# Editing a nanobody against a response regulator receiver protein

The target is a response regulator receiver protein from Desulfobulbaceae.

Target sequence: MAKNVLIVEDEKLIGLMLAENVKELGCRVIGVVTNGQAAVRAVRNERPDAILMDISLDGTVDGIETARMIKAEGDIPILFFTGYQDPDLLSRADAVKPVGIVDKLDTTENIREAIRALLR

Starting nanobody, numbered sequentially along its chain: ELQLVESGGGLVQAGGSLTVSCAASGRTISIYFMGWSRQAPGKERELVAVIFASGDKWYADTVKGRFTISRDNAKNTLYLQMNSLKPEDTAMYYCAAVLRRPKSSEYWGQGTQVTVSG

Here is the predicted structure of the unmutated complex.
């Protein structure tokens, strides 16, 4: 059975790329949402098997805090994506115990490898 | 501030070729993650191809082997060379760029129409 994946990303180009990679790996994208509040609502409405989460979401709630809120209501595998690696940001992200943290502007193969690991 | 303007769209017969261009101004594009998307009437926008700042490239399965993305840093221009065009390639083609920053910035063009007849 295909796994259901939620993508949380406010940059449309990146969101489209992630969605295509998830589909090419045989999974179903249940949504691409652009902020933390929409992500929490999407999880409550239809609990995904996994989440691709941008760390640096615009708005009052960033991707790390969004992940904390989601995991407080039940464990879901989360893969973080970031376009900029800052030690304090990475430390905060690691505390959520994600499957991994991936540079969303790096190579295609690194992105696909991380998604495969998330979906195992 | 980066501005993106697409051009080169038009009408072409099935099996034909066309190159669309994305001229950038305001900033040099060499450090950007860039790509092409397309949207046909009544359909969702779909990704076609991307080029990473590293030069690594990605193509959607629907265009692999037919389309080539490239970047000319000297002309500050991104290209999409489209060969073996099919009617299902008919769409508005959009150029986009993302800059690596603590909070990434995303830029889009206005689009250029490609119509494949036959």
């Amino acid at each position: 059975m295909a796994k259901n994946v939620l993508i949380v990303e406010d940059e449309k180009l990146i969101g489209l790329m992630l969605a295509e990679n998830v589909k090419e790996l045989g999974c179903r994208v249940i949504g691409v949402v652009t902020n933390g509040q929409a992500a929490v609502r999407a999880v409550r409405n239809e609990r995904p098997d996994a989440i691709l989460m941008d760390i640096s979401l615009d708005g009052t709630v960033d991707g790390i805090e969004t992940a904390r809120m989601i995991k407080a209501e039940g464990d879901i595998p989360i893969l973080f994506f970031t376009g900029y690696q800052d030690p304090d940001l990475l430390s905060r992200a690691d505390a959520v115990k994600p499957v991994g943290i991936v540079d969303k502007l790096d190579t295609t193969e690194n992105i696909r490898e991380a998604i495969r690991a998330l979906l195992r | 501030e980066l501005q993106l303007v697409e051009s080169g769209g038009g009408l072409v017969q099935a099996g034909g070729s066309l190159t669309v261009s994305c001229a950038a101004s305001g900033r040099t594009i060499s450090i950007y993650f860039m790509g092409w998307s397309r949207q046909a009437p009544g359909k969702e926008r779909e990704l076609v191809a991307v080029i990473f700042a590293s030069g690594d490239k990605w193509y959607a399965d629907t265009v692999k082997g037919r389309f080539t993305i490239s970047r000319d840093n000297a002309k500050n221009t991104l290209y999409l060379q489209m060969n073996s065009l099919k009617p299902e390639d008919t769409a508005m083609y959009y150029c986009a760029a993302v800059l690596r920053r603590p909070k990434s910035s995303e830029y889009w063009g206005q689009g250029t129409q490609v119509t494949v007849s036959g």

All structures and binding outcomes here are computed predictions, not laboratory measurements.

## 1. Phe33Leu + Arg101Ser

Problem: How does Phe33Leu + Arg101Ser alter target recognition?

Solution: Predicted recognition improves, and this mutant becomes the parent sequence. In CDR1, Leu33 keeps the target's Leu13, Ile14 and Leu105 but releases Met17. In CDR3, position 101 stays peripheral, while Ser105 gains a backbone hydrogen bond to target Glu11. Neither edit can be credited alone.

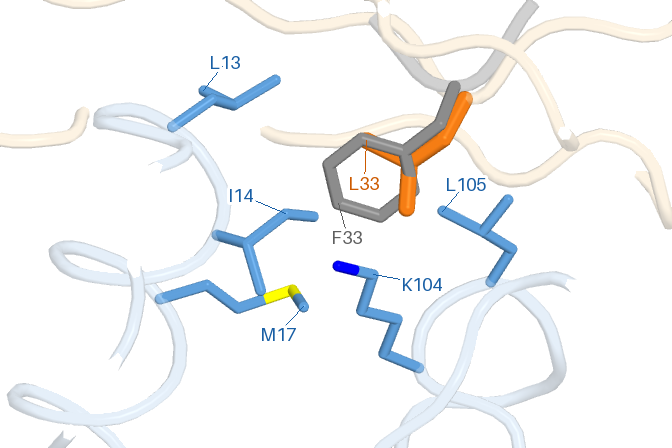
Phe33Leu, old side chain gray and new orange, with target residues including Leu13, Ile14, Met17 and Leu105 in blue. Here and below, any dashes link polar atoms that lie close in one sampled model; the discussion ignores those that don't recur across predictions.

## 2. Lys57Val + Glu106Phe

Problem: Tighter or looser binding after Lys57Val + Glu106Phe?

Solution: Much looser, the prediction says, with no reliable placement. The parent's Lys57 only grazes target Thr108, but its CDR3 Glu106 hydrogen-bonds to the backbone of target Lys12 and Leu13. A phenyl ring cannot, which may explain the loss.

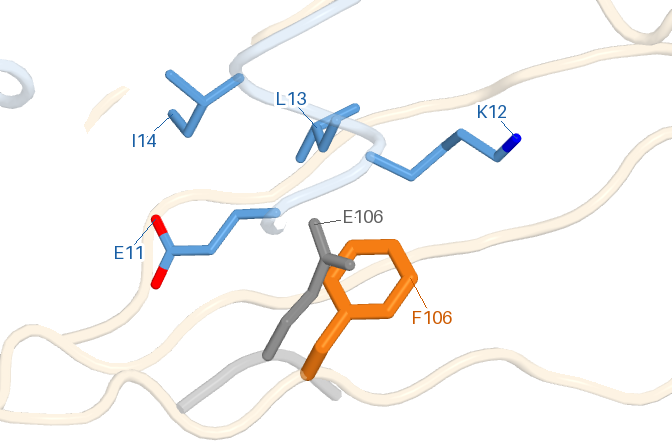
Glu106Phe with target Glu11, Lys12 and Leu13.

## 3. Trp58Leu

Problem: Does Trp58Leu retain, exceed or fall short of the parent's binding?

Solution: It far exceeds it in the prediction, becoming the parent sequence. In CDR2, Leu58 still rests against target Glu20, which framework Leu47 and Asp61 now also reach, though Leu47 leaves target Met17. The smaller side chain plausibly lets its neighbours settle against this helix.

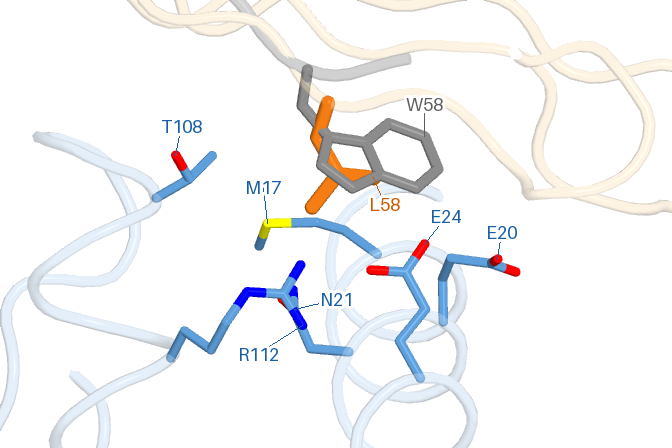
Trp58Leu with target Met17, Glu20 and Thr108.

## 4. Phe52Tyr

Problem: Is binding impaired by Phe52Tyr?

Solution: Yes, predicted binding is impaired. This CDR2 ring keeps the target's Met17, Leu105 and Asp106 but loses Thr107, Thr108 and Ile111. The added hydroxyl may fit poorly there.

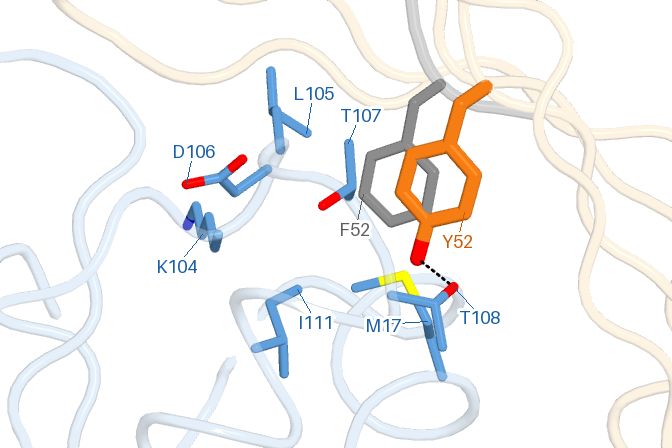
Phe52Tyr with target Met17, Leu105, Thr108 and Ile111.

## 5. Ser54Asp + Leu99Val

Problem: Could Ser54Asp + Leu99Val cost the binder some grip?

Solution: Yes, the modelled grip loosens sharply. Both positions are marginal before and after, so their own contacts explain little. Elsewhere, binder Leu33 loses target Ile14 and Leu105.

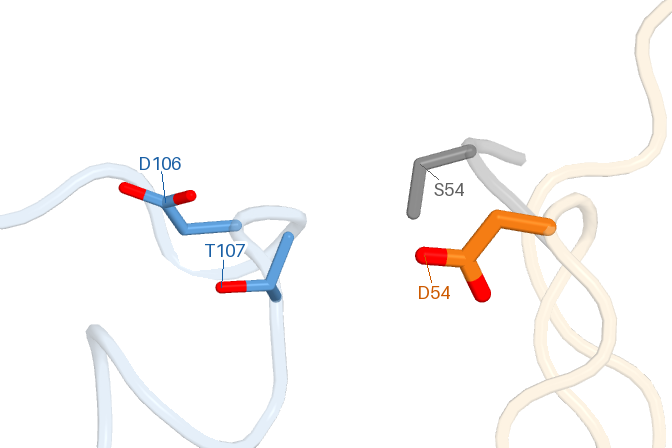
Ser54Asp with target Asp106 and Thr107.

## 6. Leu33Met

Problem: Is Leu33Met affinity-enhancing, affinity-reducing or affinity-neutral?

Solution: Roughly neutral, as computed, so Leu33 stays. Methionine adds target Met17 to leucine's contacts, while binder Val98 loses target Leu105. Either hydrophobic side chain seems acceptable.

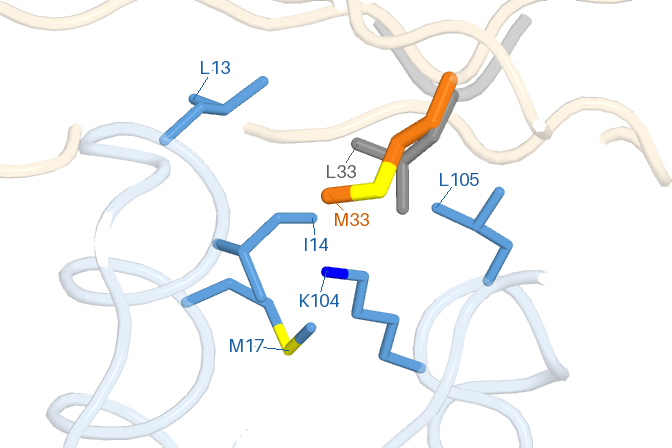
Leu33Met with target Leu13, Ile14, Met17 and Leu105.

## 7. Ser54Tyr + Leu58Arg

Problem: How does Ser54Tyr + Leu58Arg change recognition?

Solution: Predicted recognition worsens greatly. Tyr54 finds no lasting partner. Arg58 forms a salt bridge with target Glu24 but approaches target Arg112, so repulsion or bulk may outweigh the new pairing.

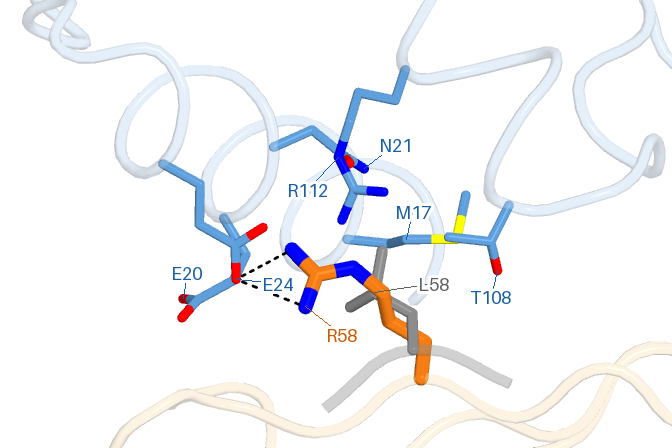
Leu58Arg with target Glu20, Glu24 and Arg112.

## 8. Glu106Tyr

Problem: Tighter or looser after Glu106Tyr?

Solution: Looser, by prediction. Tyr106 hydrogen-bonds to target Glu9 but gives up the backbone of target Lys12 and Leu13. These residues begin a helix, where exposed amide groups probably suit a carboxylate better.

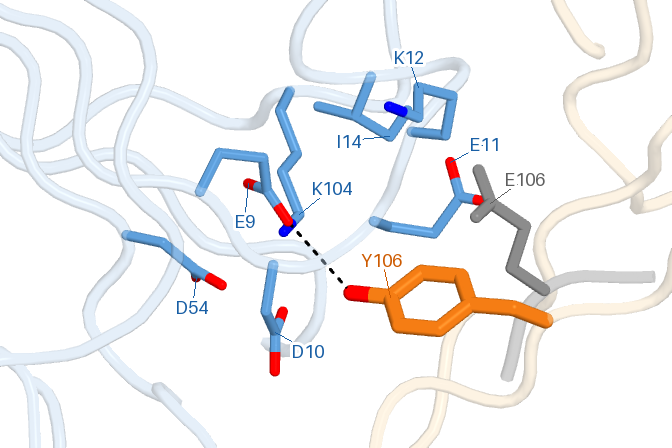
Glu106Tyr with target Glu9, Glu11 and Lys12.

## 9. Arg100Tyr + Glu106Val

Problem: Does Arg100Tyr + Glu106Val match, exceed or fall short of the parent's binding?

Solution: It is predicted to fall far short, without a dependable pose. In the parent, CDR3 Arg100 pairs with target Asp103 and hydrogen-bonds to the backbone of target Gly83. Replacing it alongside Glu106 presumably removes two polar anchors.

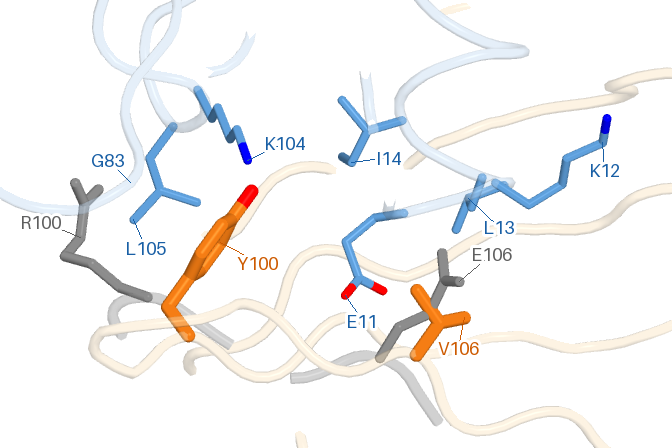
Arg100Tyr + Glu106Val with target Lys12, Leu13, Gly83 and Leu105.

## 10. Gly35Tyr + Ser101Ala

Problem: Does Gly35Tyr + Ser101Ala impair binding?

Solution: Yes, severely in the model, which finds no convincing complex. The parent's Gly35 just brushes target Leu13, and its Ser101 skims target Gly83 and Tyr84. Tyrosine may crowd that leucine, though the edits are not separated.

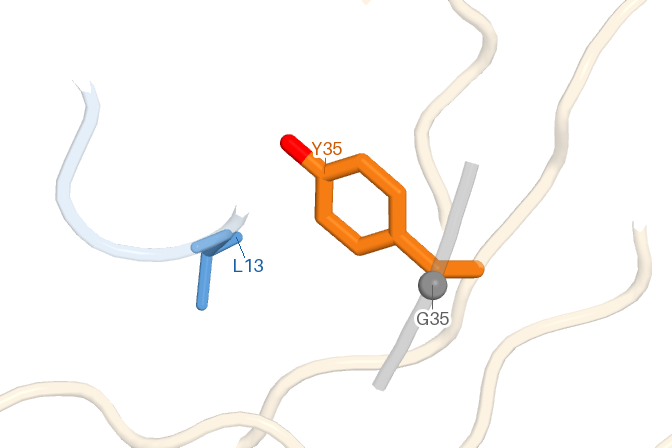
Gly35Tyr with target Leu13.

## 11. Pro102Ala

Problem: Could Pro102Ala loosen the binder's grip?

Solution: No, the predicted grip stays about the same, and the parent keeps Pro102. Both residues lean on target Tyr84, suggesting that this CDR3 contact does not need proline's ring.

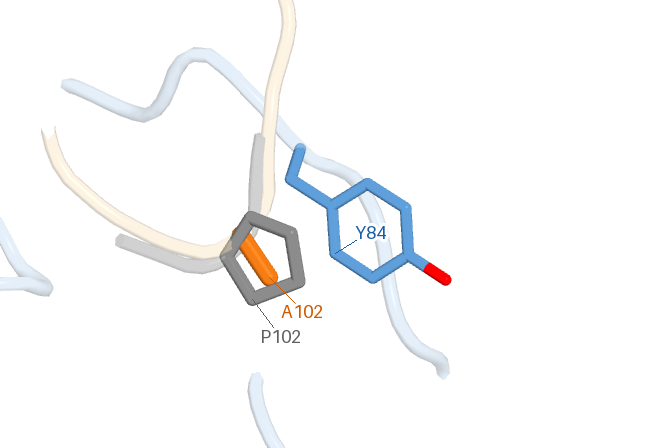
Pro102Ala with target Tyr84.

## 12. Phe52Leu + Leu99Phe

Problem: Does Phe52Leu + Leu99Phe enhance, reduce or preserve affinity?

Solution: It reduces computed affinity. Leu52 only skims target residues 105 to 107, and Phe99 makes no stable contact. Losing Phe52's broad packing with little in return is a plausible cause.

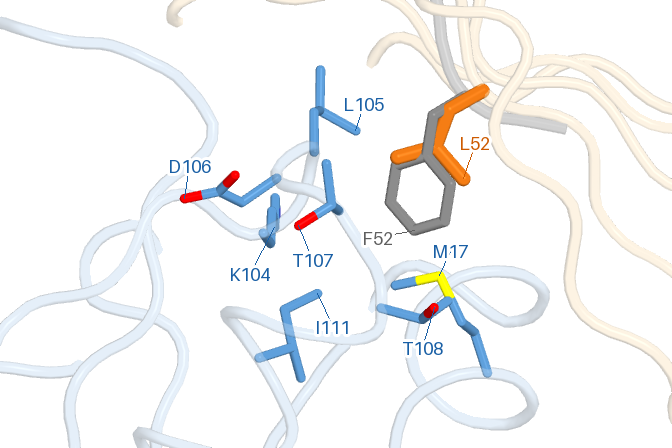
Phe52Leu with target Leu105, Asp106 and Thr107.

## 13. Ser54Lys + Ala96Trp

Problem: What does Ser54Lys + Ala96Trp do to recognition?

Solution: Modelled recognition worsens drastically, leaving the binder's placement uncertain. The parent's Ser54 is peripheral, whereas its CDR3 Ala96 sits against target Leu13, where tryptophan probably lacks room.

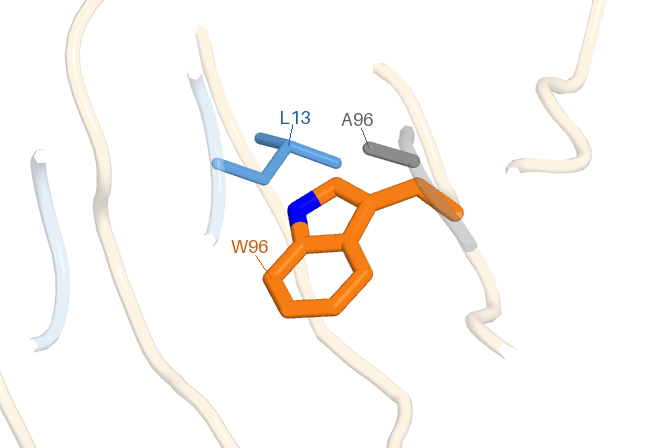
Ala96Trp with target Leu13.

## 14. Leu33Phe + Phe52Asn

Problem: Tighter or looser after Leu33Phe + Phe52Asn?

Solution: Tighter, as modelled, and this mutant becomes the parent sequence. Phe33 regains target Met17, while Asn52 trades broad packing for a hydrogen bond to the backbone of target Leu105. The edits may be complementary, with Phe33 covering the methionine that position 52 releases.

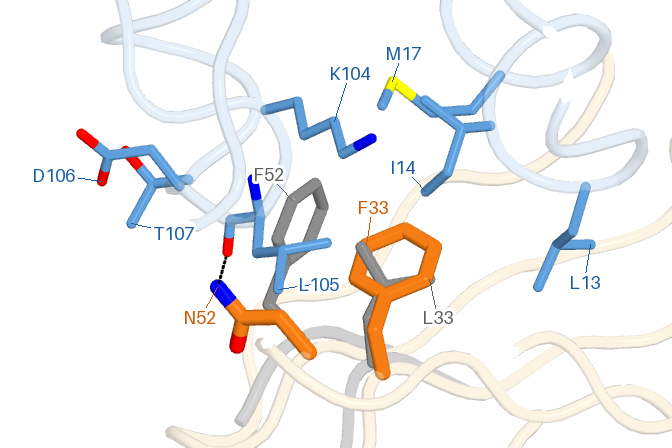
Leu33Phe + Phe52Asn with target Leu13, Met17 and Leu105.

## 15. Asn52His + Glu106Tyr

Problem: Does Asn52His + Glu106Tyr retain, exceed or fall short of the parent's binding?

Solution: Its predicted binding falls far short. His52 keeps the bond to target Leu105, but Tyr106 loses those to target Lys12 and Leu13. Mutant 8 points to Glu106Tyr as part of the cause.

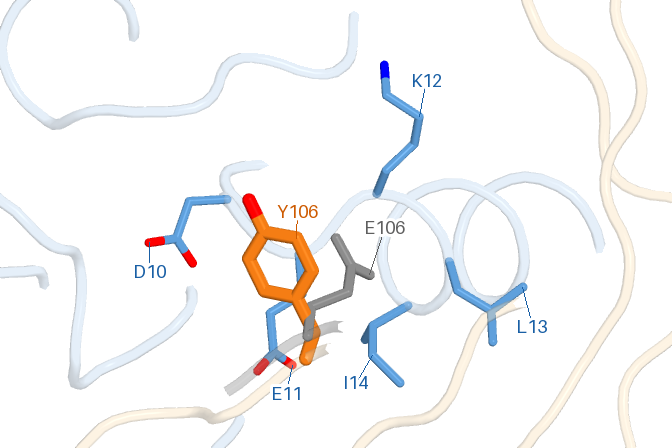
Glu106Tyr with target Glu11, Lys12 and Leu13.

## 16. Leu58Tyr + Val98Asn

Problem: Is binding impaired by Leu58Tyr + Val98Asn?

Solution: Yes, computed binding suffers heavily. Tyr58 adds contact with target Met17, but Asn98 in CDR3 abandons target Leu13 and Ile14, and binder Asn52 loses its hydrogen bond. A polar amide likely suits that hydrophobic patch poorly.

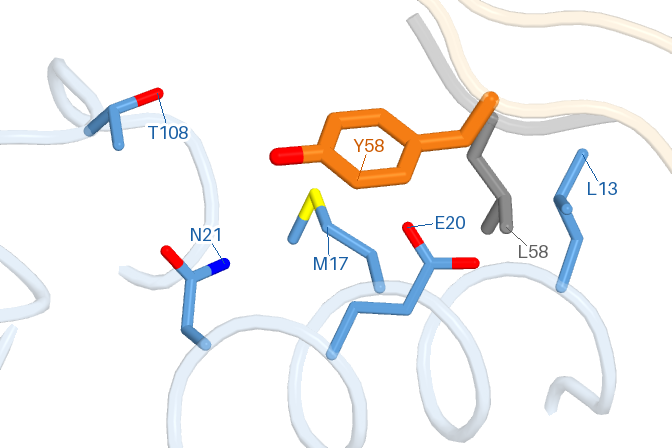
Leu58Tyr with target Met17 and Glu20, the old binder laid onto the new pose.

## 17. Phe33Ala + Leu58Tyr

Problem: Could Phe33Ala + Leu58Tyr cost some grip?

Solution: Yes, the predicted grip weakens greatly. Ala33 loses the target's Leu13, Ile14 and Met17, keeping only Leu105. Tyr58 gains contacts, including a hydrogen bond to target Glu24, yet lost hydrophobic packing or its own bulk may matter more.

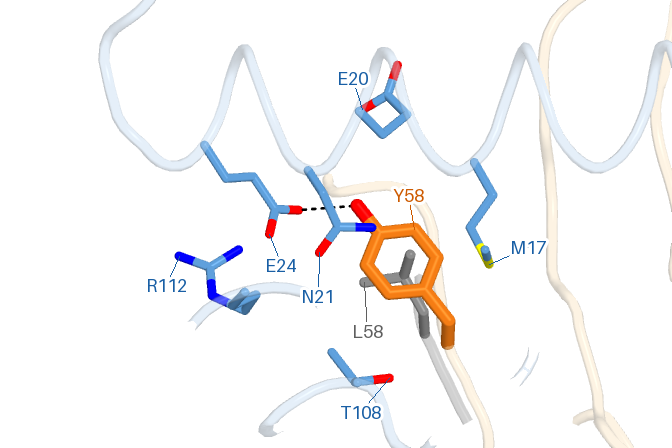
Leu58Tyr with target Met17, Glu20, Asn21 and Glu24.

## What the target wants from a binder

Mutant 14 is the best overall, with far better predicted binding than the start. Its net edits are Phe52Asn + Trp58Leu + Arg101Ser.

Final sequence: ELQLVESGGGLVQAGGSLTVSCAASGRTISIYFMGWSRQAPGKERELVAVINASGDKLYADTVKGRFTISRDNAKNTLYLQMNSLKPEDTAMYYCAAVLRSPKSSEYWGQGTQVTVSG

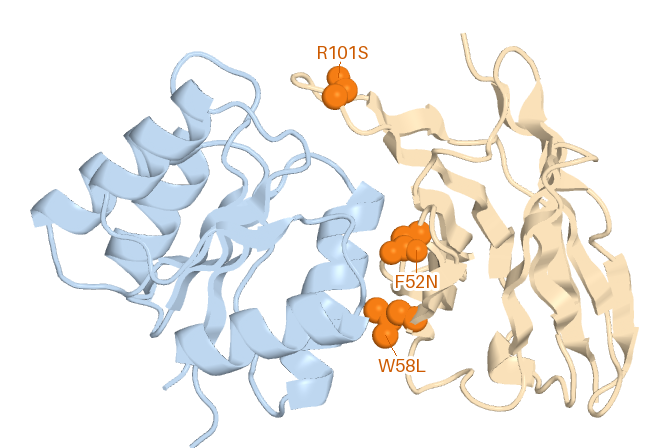
The final complex, target pale blue and binder pale orange, with side chains that differ from the start as orange spheres.

The predictions favor hydrophobic cover over the target's Leu13, Ile14, Met17 and Leu105. The binder supplies it with a sizeable nonpolar residue at 33, supported by Val98, Ala96 and Trp108. Polar anchors flank this patch: binder Glu106 meets the backbone at the start of the target helix, and binder Arg100 engages target Asp103 and Gly83.

In CDR2, they favor compact leucine at 58, the only improvement traced to a single edit, and asparagine at 52 when paired with Phe33. Binder position 102 accepts proline or alanine.

They disfavor tyrosine at binder positions 52 and 106. Paired edits also argue, less directly, against bulk at 35 or 96, arginine or tyrosine at 58, alanine at 33 and asparagine at 98. An added salt bridge or hydrogen bond does not ensure better predicted binding, so weigh each new contact against those it displaces.